The surface that the nanobody covered on CedA, a cell division activator from Escherichia coli, comprised one side of a helix and the strands and loops beside it. Every structure and binding effect described here was computed, and none was measured.

Target sequence: MKKPLRQQNRQIISYVPRTEPAPPEHAIKMDSFRDVWMLRGKYVAFVLMGESFLRSPAFTVPESAQRWANQIRQEGEVTE

Starting nanobody: QVQLVESGGGLVQPGGSLRLSCAASGFTFDKRFMNWVRQPPGKGLEWVSGINADGGSPTYADSVEGRFTIIRDNDKKMVYLQMTSLKTEDTAVYYCARYSVSGGRLGFAHEGQGTQVTVSS

Here is the predicted structure of the unmutated complex.
Amino acid sequence: MKKPLRQQNRQIISYVPRTEPAPPEHAIKMDSFRDVWMLRGKYVAFVLMGESFLRSPAFTVPESAQRWANQIRQEGEVTE
Amino acid sequence: QVQLVESGGGLVQPGGSLRLSCAASGFTFDKRFMNWVRQPPGKGLEWVSGINADGGSPTYADSVEGRFTIIRDNDKKMVYLQMTSLKTEDTAVYYCARYSVSGGRLGFAHEGQGTQVTVSS
């Protein structure tokens, strides 16, 4: 008899960054950065992918938001 | 085939430290932005940290900034998460993951079982 704790096979669990049709109107564009807005005192990147913007986590500094955006753009250009 | 194998989790007291490891195979690891995500009990996945293909430009969620350090070793195809000053809210299963684009949608893909981190007195 197999152990009662037989584990299911690993599953691919997709975590999808939040998407929005456009950056919120009340967000303030940070002109020194390609993809960064200020929203509620934090910095958030929005990167257009297809028909929607991917929204980054909120960061305390804008450079972190732009680095996140740069990573996303690089992944969108790489073929698996 | 793609494999990501996490290890290094365990039970630790608040204020303690752990180092998580992720061994990668089956893809061009040195071309991929790599991430740690975690799933607290009864909650969905949340992004923790990410690192560029060349090991530069690490990024962190606000909740772990200053306490966690992401590192990669492209020669060994490893990603690490050095965790210090652990808090009970850091309790979660931790997964390493890569972004994947499929059908015009971007998401994290992970293929490991994860490694449990439990922070408790």

Residues are numbered sequentially along each chain, without an antibody numbering scheme. The starting design could not be placed reliably on CedA.

The first candidate combined F33Q in CDR1, the first of the binder's three variable loops, with L106Y and H110V in CDR3. No contacts could be assigned to the old residues. These replacements likely left complex formation as poor as before. Two more polar side chains and one more hydrophobic gave no dependable pose, and the starting design was retained.

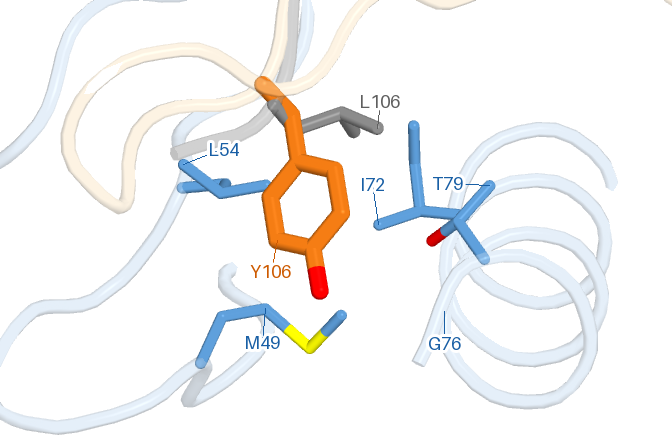
Binder replacement L106Y is shown with the old side chain in gray, the new one in orange and target residues, including M49, L54 and I72, in blue. Throughout, dashed lines are the polar contacts of just the one model drawn; only those that persist from model to model count as bonds in the text.

Next came R32Y in CDR1 and G104L in CDR3, again at positions without known partners. Predicted binding held at the same poor level. Trading a charge for a ring and a flexible glycine for leucine left the placement unresolved, and neither was kept.

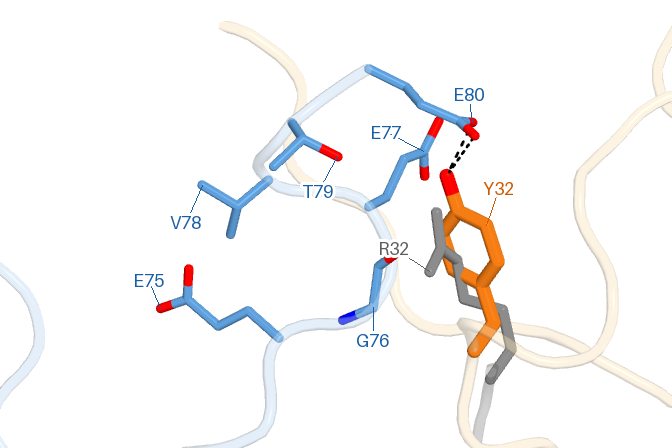
Binder replacement R32Y is shown with target residues E75 through E80.

Y99E and F108M removed two aromatic rings from the still unplaced CDR3. With both in place, binding was expected to be as poor as for the starting design. No trustworthy interface emerged to interpret, and the pair was dropped.

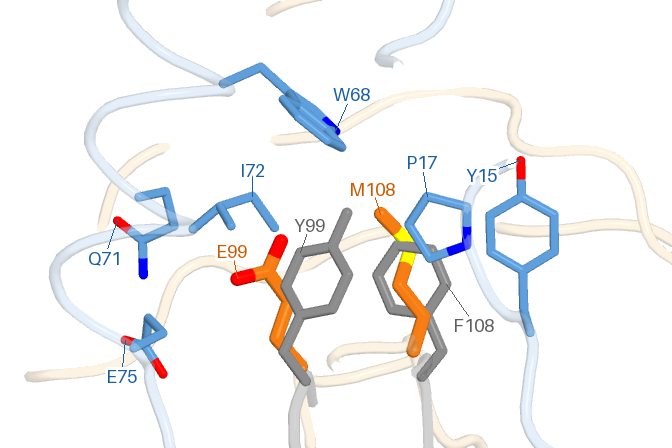
Binder replacements Y99E and F108M are shown with target Y15, W68, I72 and E75.

F33T put a small polar residue in CDR1, while R98L removed a charge at the base of CDR3. Neither old residue had assignable contacts. The variant's computed binding was judged better, making it the best design so far. A credible pose appeared, in which binder T33 lay against Q71 of the target helix and made a backbone hydrogen bond to target E75. Binder L98 had no lasting contact. The smaller residue at 33 may have let CDR1 approach the helix, although the replacements were not tested separately.

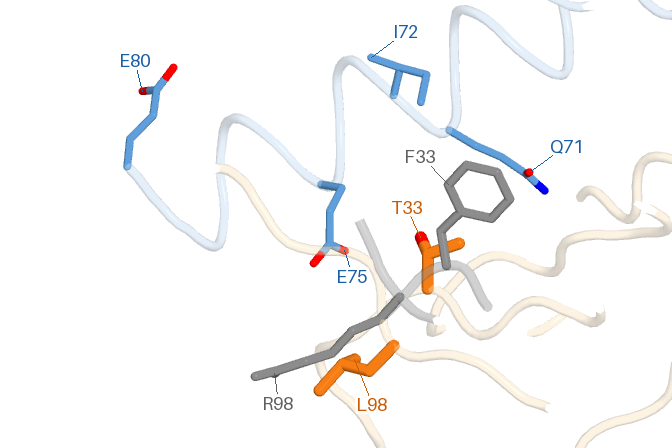
Binder replacements F33T and R98L are shown with target Q71, I72, E75 and E80.

S57G in CDR2 came with V101K and G107T in CDR3. The backbone of binder S57 had hydrogen bonded to target Q71, while V101 grazed target M49 and T79, and G107 grazed target Y15. The predicted interaction was essentially undisturbed, and the set was not adopted. In a shifted pose, G57 kept the backbone bond, K101 formed a salt bridge with target E80, and T107 rested on target V16. The added contacts did not explain the lack of gain.

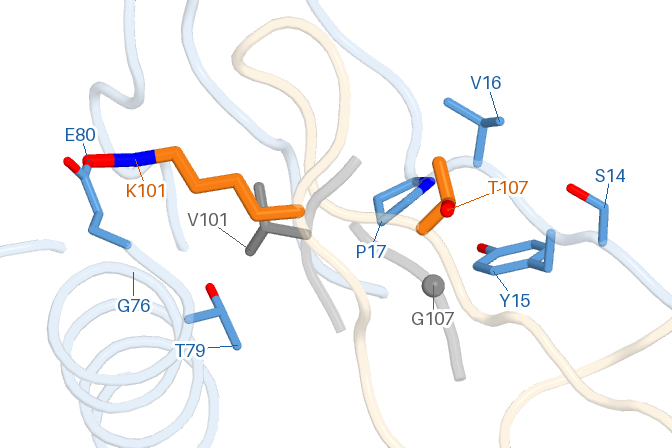
Binder replacements V101K and G107T are shown with target Y15, V16, T79 and E80.

P58N in CDR2 was tried with G103E and R105F in CDR3. Binder P58 had brushed target R67 and Q71, and the other two had no consistent partners. The combination likely left complex formation unaffected and was set aside. N58 made a backbone hydrogen bond to target R67, F105 lay on target I13 and V16, and E103 remained free. Covering that hydrophobic patch apparently added little, or the other replacements offset it.

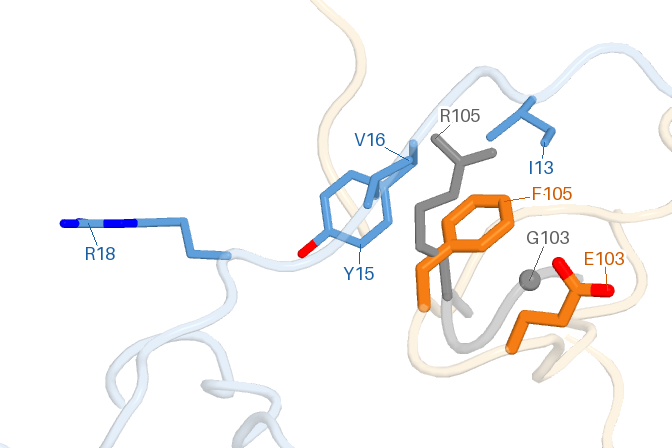
Binder replacements R105F and G103E are shown with target I13, Y15, V16 and R18.

V101K was then paired with A109G, also in CDR3. Binder V101 had only skimmed target M49 and T79, and A109 had no stable contact. Modelled binding improved over the best design so far, and both were carried forward. K101 donated a hydrogen bond to the backbone of target G76 at the end of the helix, where exposed carbonyls tend to suit a positive group. However, lysine had brought no gain in its earlier combination, so added flexibility at G109, which still lacked a partner, may also have mattered.

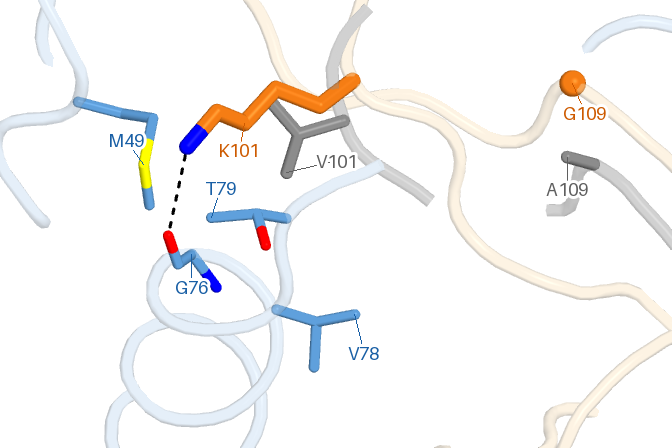
Binder replacements V101K and A109G are shown with target M49, G76, V78 and T79.

Another candidate joined T59H, at the edge of CDR2, to L106Y and F108I. Binder T59 had touched target R67 and hydrogen bonded to Q71. L106 had nestled among target L54, I72 and E75, and F108 had met target Y15 through both packing and backbone pairing. With these replacements, predicted binding was far weaker, and they were discarded. No reliable pose remained. Larger rings at 59 or 106 may have crowded the helix, but the loss could not be traced to one position.

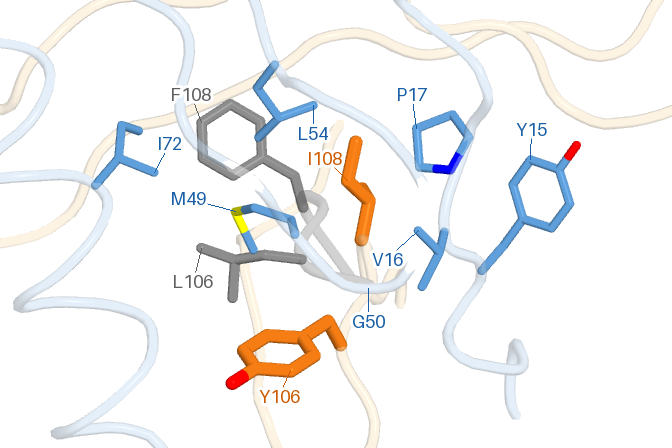
Binder replacements L106Y and F108I are shown with target Y15, M49, L54 and I72.

T33V and F108L changed the binder threonine that lay on target Q71 and hydrogen bonded to E75, and the phenylalanine beside target Y15. The variant's computed binding was judged equivalent, leaving the best design so far unchanged. V33 lost the side-chain bond to target E75 but kept the backbone bond and added packing on Q74. L108 stayed on target Y15 and paired with the backbone there and at S14. Neither the hydroxyl nor the ring seemed essential.

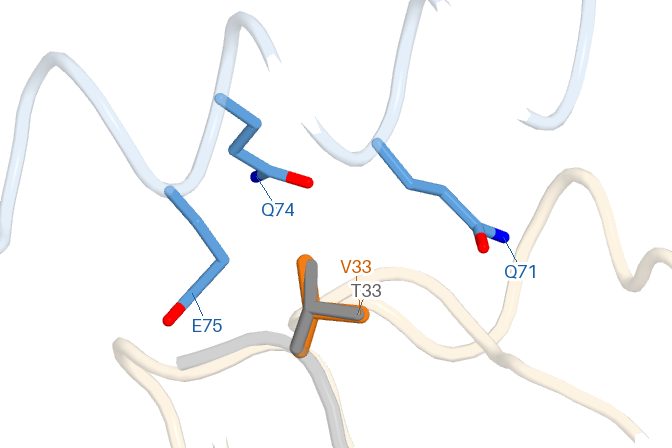
Binder replacement T33V is shown with target Q71, Q74 and E75.

T33V was also combined with S57G and G107T. Binder T33 had engaged target Q71 and E75, S57 had bonded to target Q71, and G107 had lightly touched target Y15 through P17. The predicted interaction was slightly reinforced, and all three were kept. V33 again reached target Q74, G57 preserved the backbone bond, and T107 settled against target V16. Modest extra packing on both sides of the site was a plausible cause, though each replacement had also appeared in a neutral candidate.

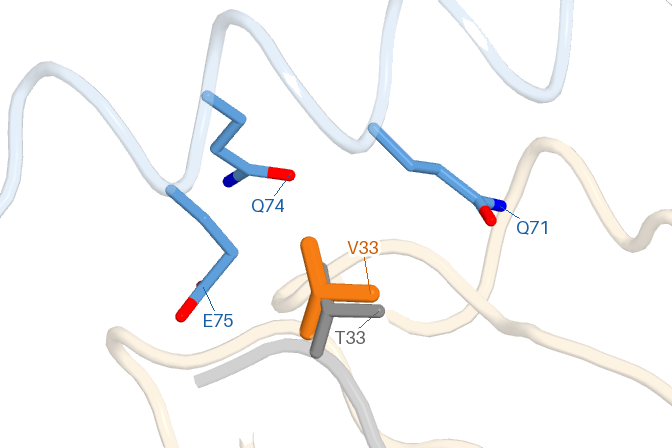
Binder replacement T33V is shown beside target helix residues Q71, Q74 and E75.

Y99N and H110V altered opposite ends of CDR3. Binder Y99 had leaned on target I72 and E75, whereas H110 had no regular partner. The pair likely disfavored complex formation by a wide margin and was rejected. The binder could no longer be placed with confidence. Asparagine probably could not replace the ring's broad contact with the helix, although valine at 110 may have shared the blame.

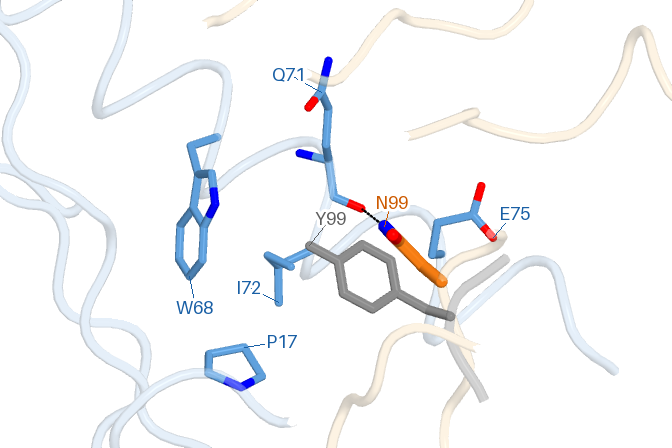
Binder replacement Y99N is shown with target W68, Q71, I72 and E75.

G57T and R105L replaced the binder glycine bonded to target Q71 and the arginine that grazed target V16 and T19. Predicted binding deteriorated slightly, so neither was retained. T57 kept the backbone bond and added contact with target R67, while L105 remained peripheral. Elsewhere, binder W47 lost its packing on target Y15, and binder D62 lost a hydrogen bond to target T60. These framework losses may have outweighed the new contacts.

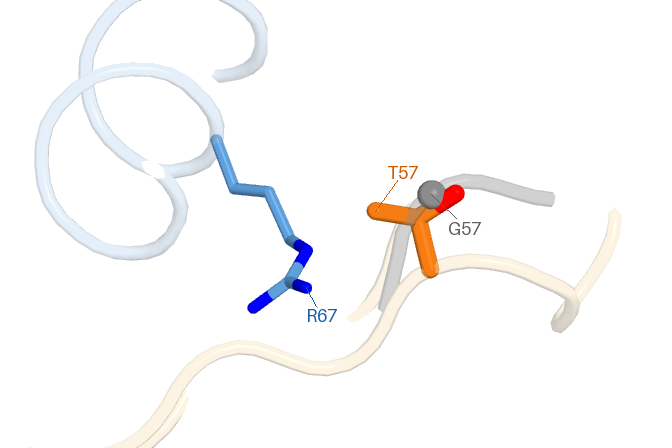
Binder replacement G57T is shown with target R67.

G56S in CDR2 was tried with R105G and F108L. Binder G56 had no persistent contact, R105 skimmed target V16 and T19, and F108 paired with target Y15. With all three in place, expected binding was about the same, and the set was not taken up. The binder adopted a different pose, with L108 against target R10 and I13 and paired with the R10 backbone. S56 brushed target S64 and R67, and G105 brushed target I13 through V16. One arrangement seemed to have been traded for a comparable one.

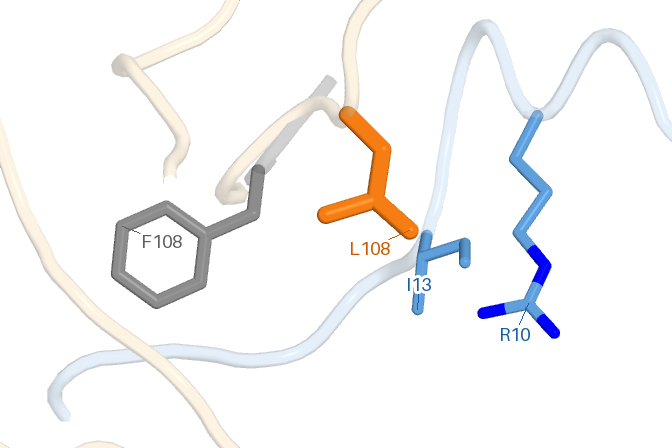
Binder replacement F108L is shown with target R10 and I13, with the old binder laid onto the new pose.

P58G and T59R changed neighbors at the end of CDR2, where binder P58 had just reached target R67 and T59 had rested on target R67 and W68. The variant's computed binding was judged far worse, and it was dropped. No dependable pose survived. Arginine may have been too bulky or been repelled by target R67, and glycine may have loosened the backbone. Crowding at 59 would also fit the earlier histidine result.

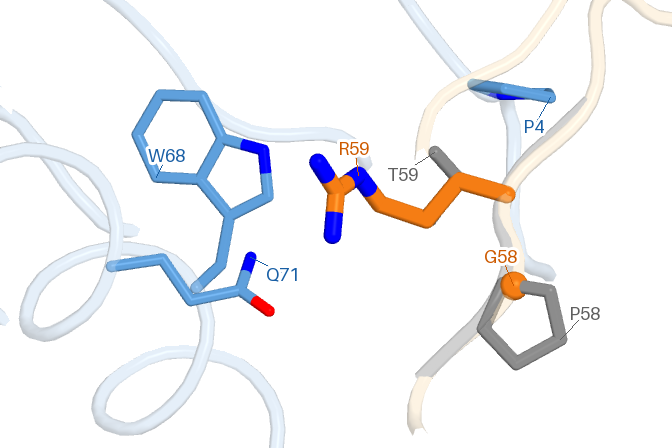
Binder replacements T59R and P58G are shown with target P4, W68 and Q71, with the old binder laid onto the new pose.

R105G and F108L were retried as a pair, starting from the same light contacts with target V16 and T19 and the pairing with target Y15. The predicted interaction was reinforced, and both were carried forward. In a shifted pose, L108 lay against target R6 and I13, G105 grazed target Y15 and L54, and binder Y99 reached target M49. A slimmer, more flexible CDR3 may have settled more easily. Only G56S separated this candidate from the neutral triple, suggesting that serine had cancelled the benefit in that setting.

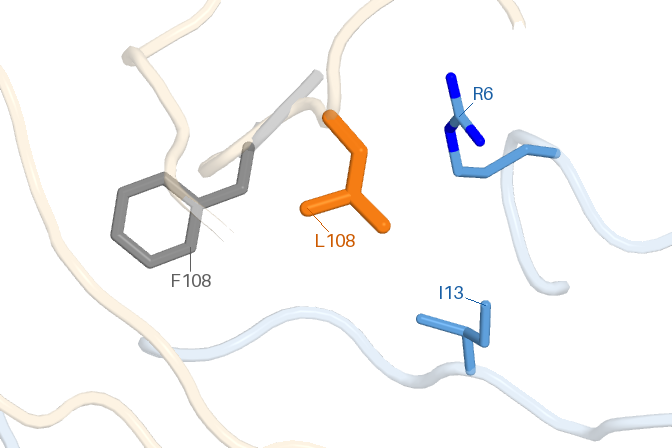
Binder replacement F108L is shown with target R6 and I13, with the old binder laid onto the new pose.

D30S and K31R lay in CDR1, where binder D30 had no steady partner and K31 just reached target E80. They likely left complex formation unaffected and were not kept. The pose shifted, and R31 made only glancing contacts with target E75 and V78 through E80, consistent with a minor role at the rim of the interface.

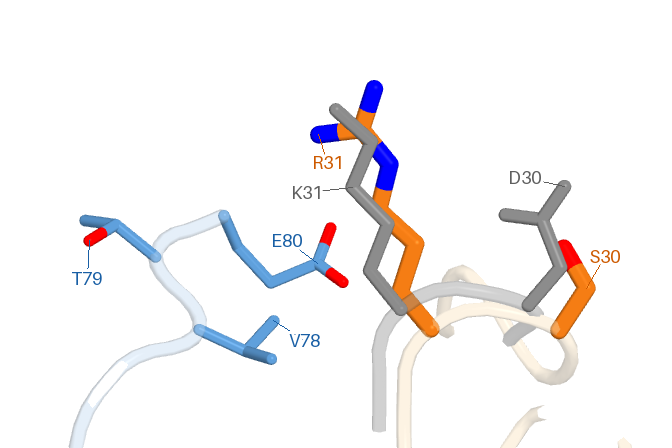
Binder replacements K31R and D30S are shown with target V78, T79 and E80.

K31R was also combined with G56S and L98R, which restored the starting arginine. Of the old binder residues, only K31 had a contact, a faint one with target E80. Modelled binding improved over the best design so far, and all three were kept. R31 grazed target V78, while S56 and R98 had no stable partners, so direct contacts did not explain the gain. As the pose shifted, binder R32, V33 and L45 gained packing on target V78, Q74 and S14, respectively, and some other contacts lapsed. An indirect effect on loop shape was possible, and the effects at 56 and 98 appeared to depend on context.

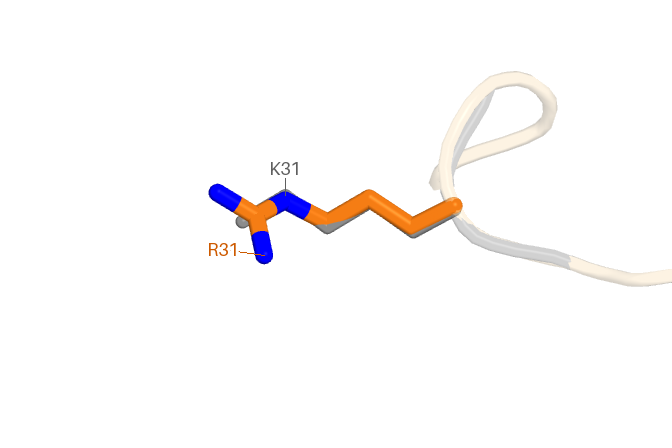
Binder replacement K31R is shown with the old binder laid onto the new pose and no target residue close enough to draw.

That candidate was the best overall, with a confidently modelled interface and far better predicted binding than the start. It carried K31R, F33V, G56S, S57G, V101K, R105G, G107T, F108L and A109G.

Final nanobody: QVQLVESGGGLVQPGGSLRLSCAASGFTFDRRVMNWVRQPPGKGLEWVSGINADGSGPTYADSVEGRFTIIRDNDKKMVYLQMTSLKTEDTAVYYCARYSKSGGGLTLGHEGQGTQVTVSS

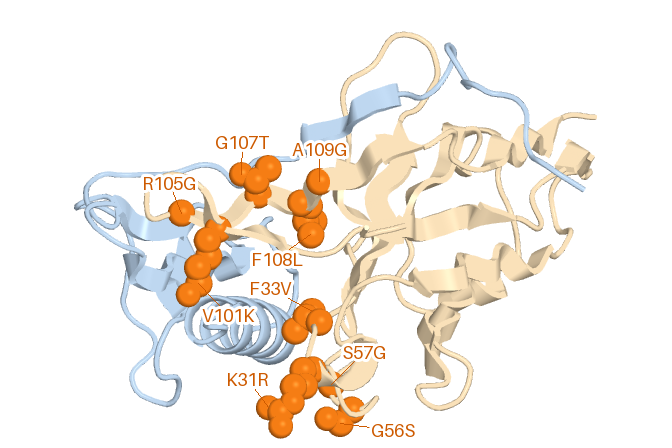
The whole final complex is shown with the target in pale blue, the binder in pale orange and side chains that differ from the start as orange spheres.

Along the target helix, the predictions favored compact binder residues: valine or threonine at 33, glycine or serine at 57 with a backbone bond to target Q71, and threonine at 59. Binder Y99 and L106 supplied aromatic and aliphatic cover for target I72, with L106 extending to target M49 and L54. Positive side chains suited the end of the helix, where binder R32 paired with target E75 and binder K101 bonded to the backbone of target G76 and V78.

Along the target strands, the favored design combined hydrophobic packing with backbone pairing. Binder L45, W47 and L108 surrounded target Y15, and binder L108, H110 and G112 paired with target Y15, I13 and Q11, respectively. Acidic binder residues D62 and E111 formed salt bridges with target K42 and R10.

The predictions argued most strongly against combinations that enlarged binder 59 or 106 or removed the ring at 99, although none of those changes was tested alone. They favored preserving that core while trying small or flexible residues around it, and judging each combination as a whole, since extra contacts often brought no predicted gain.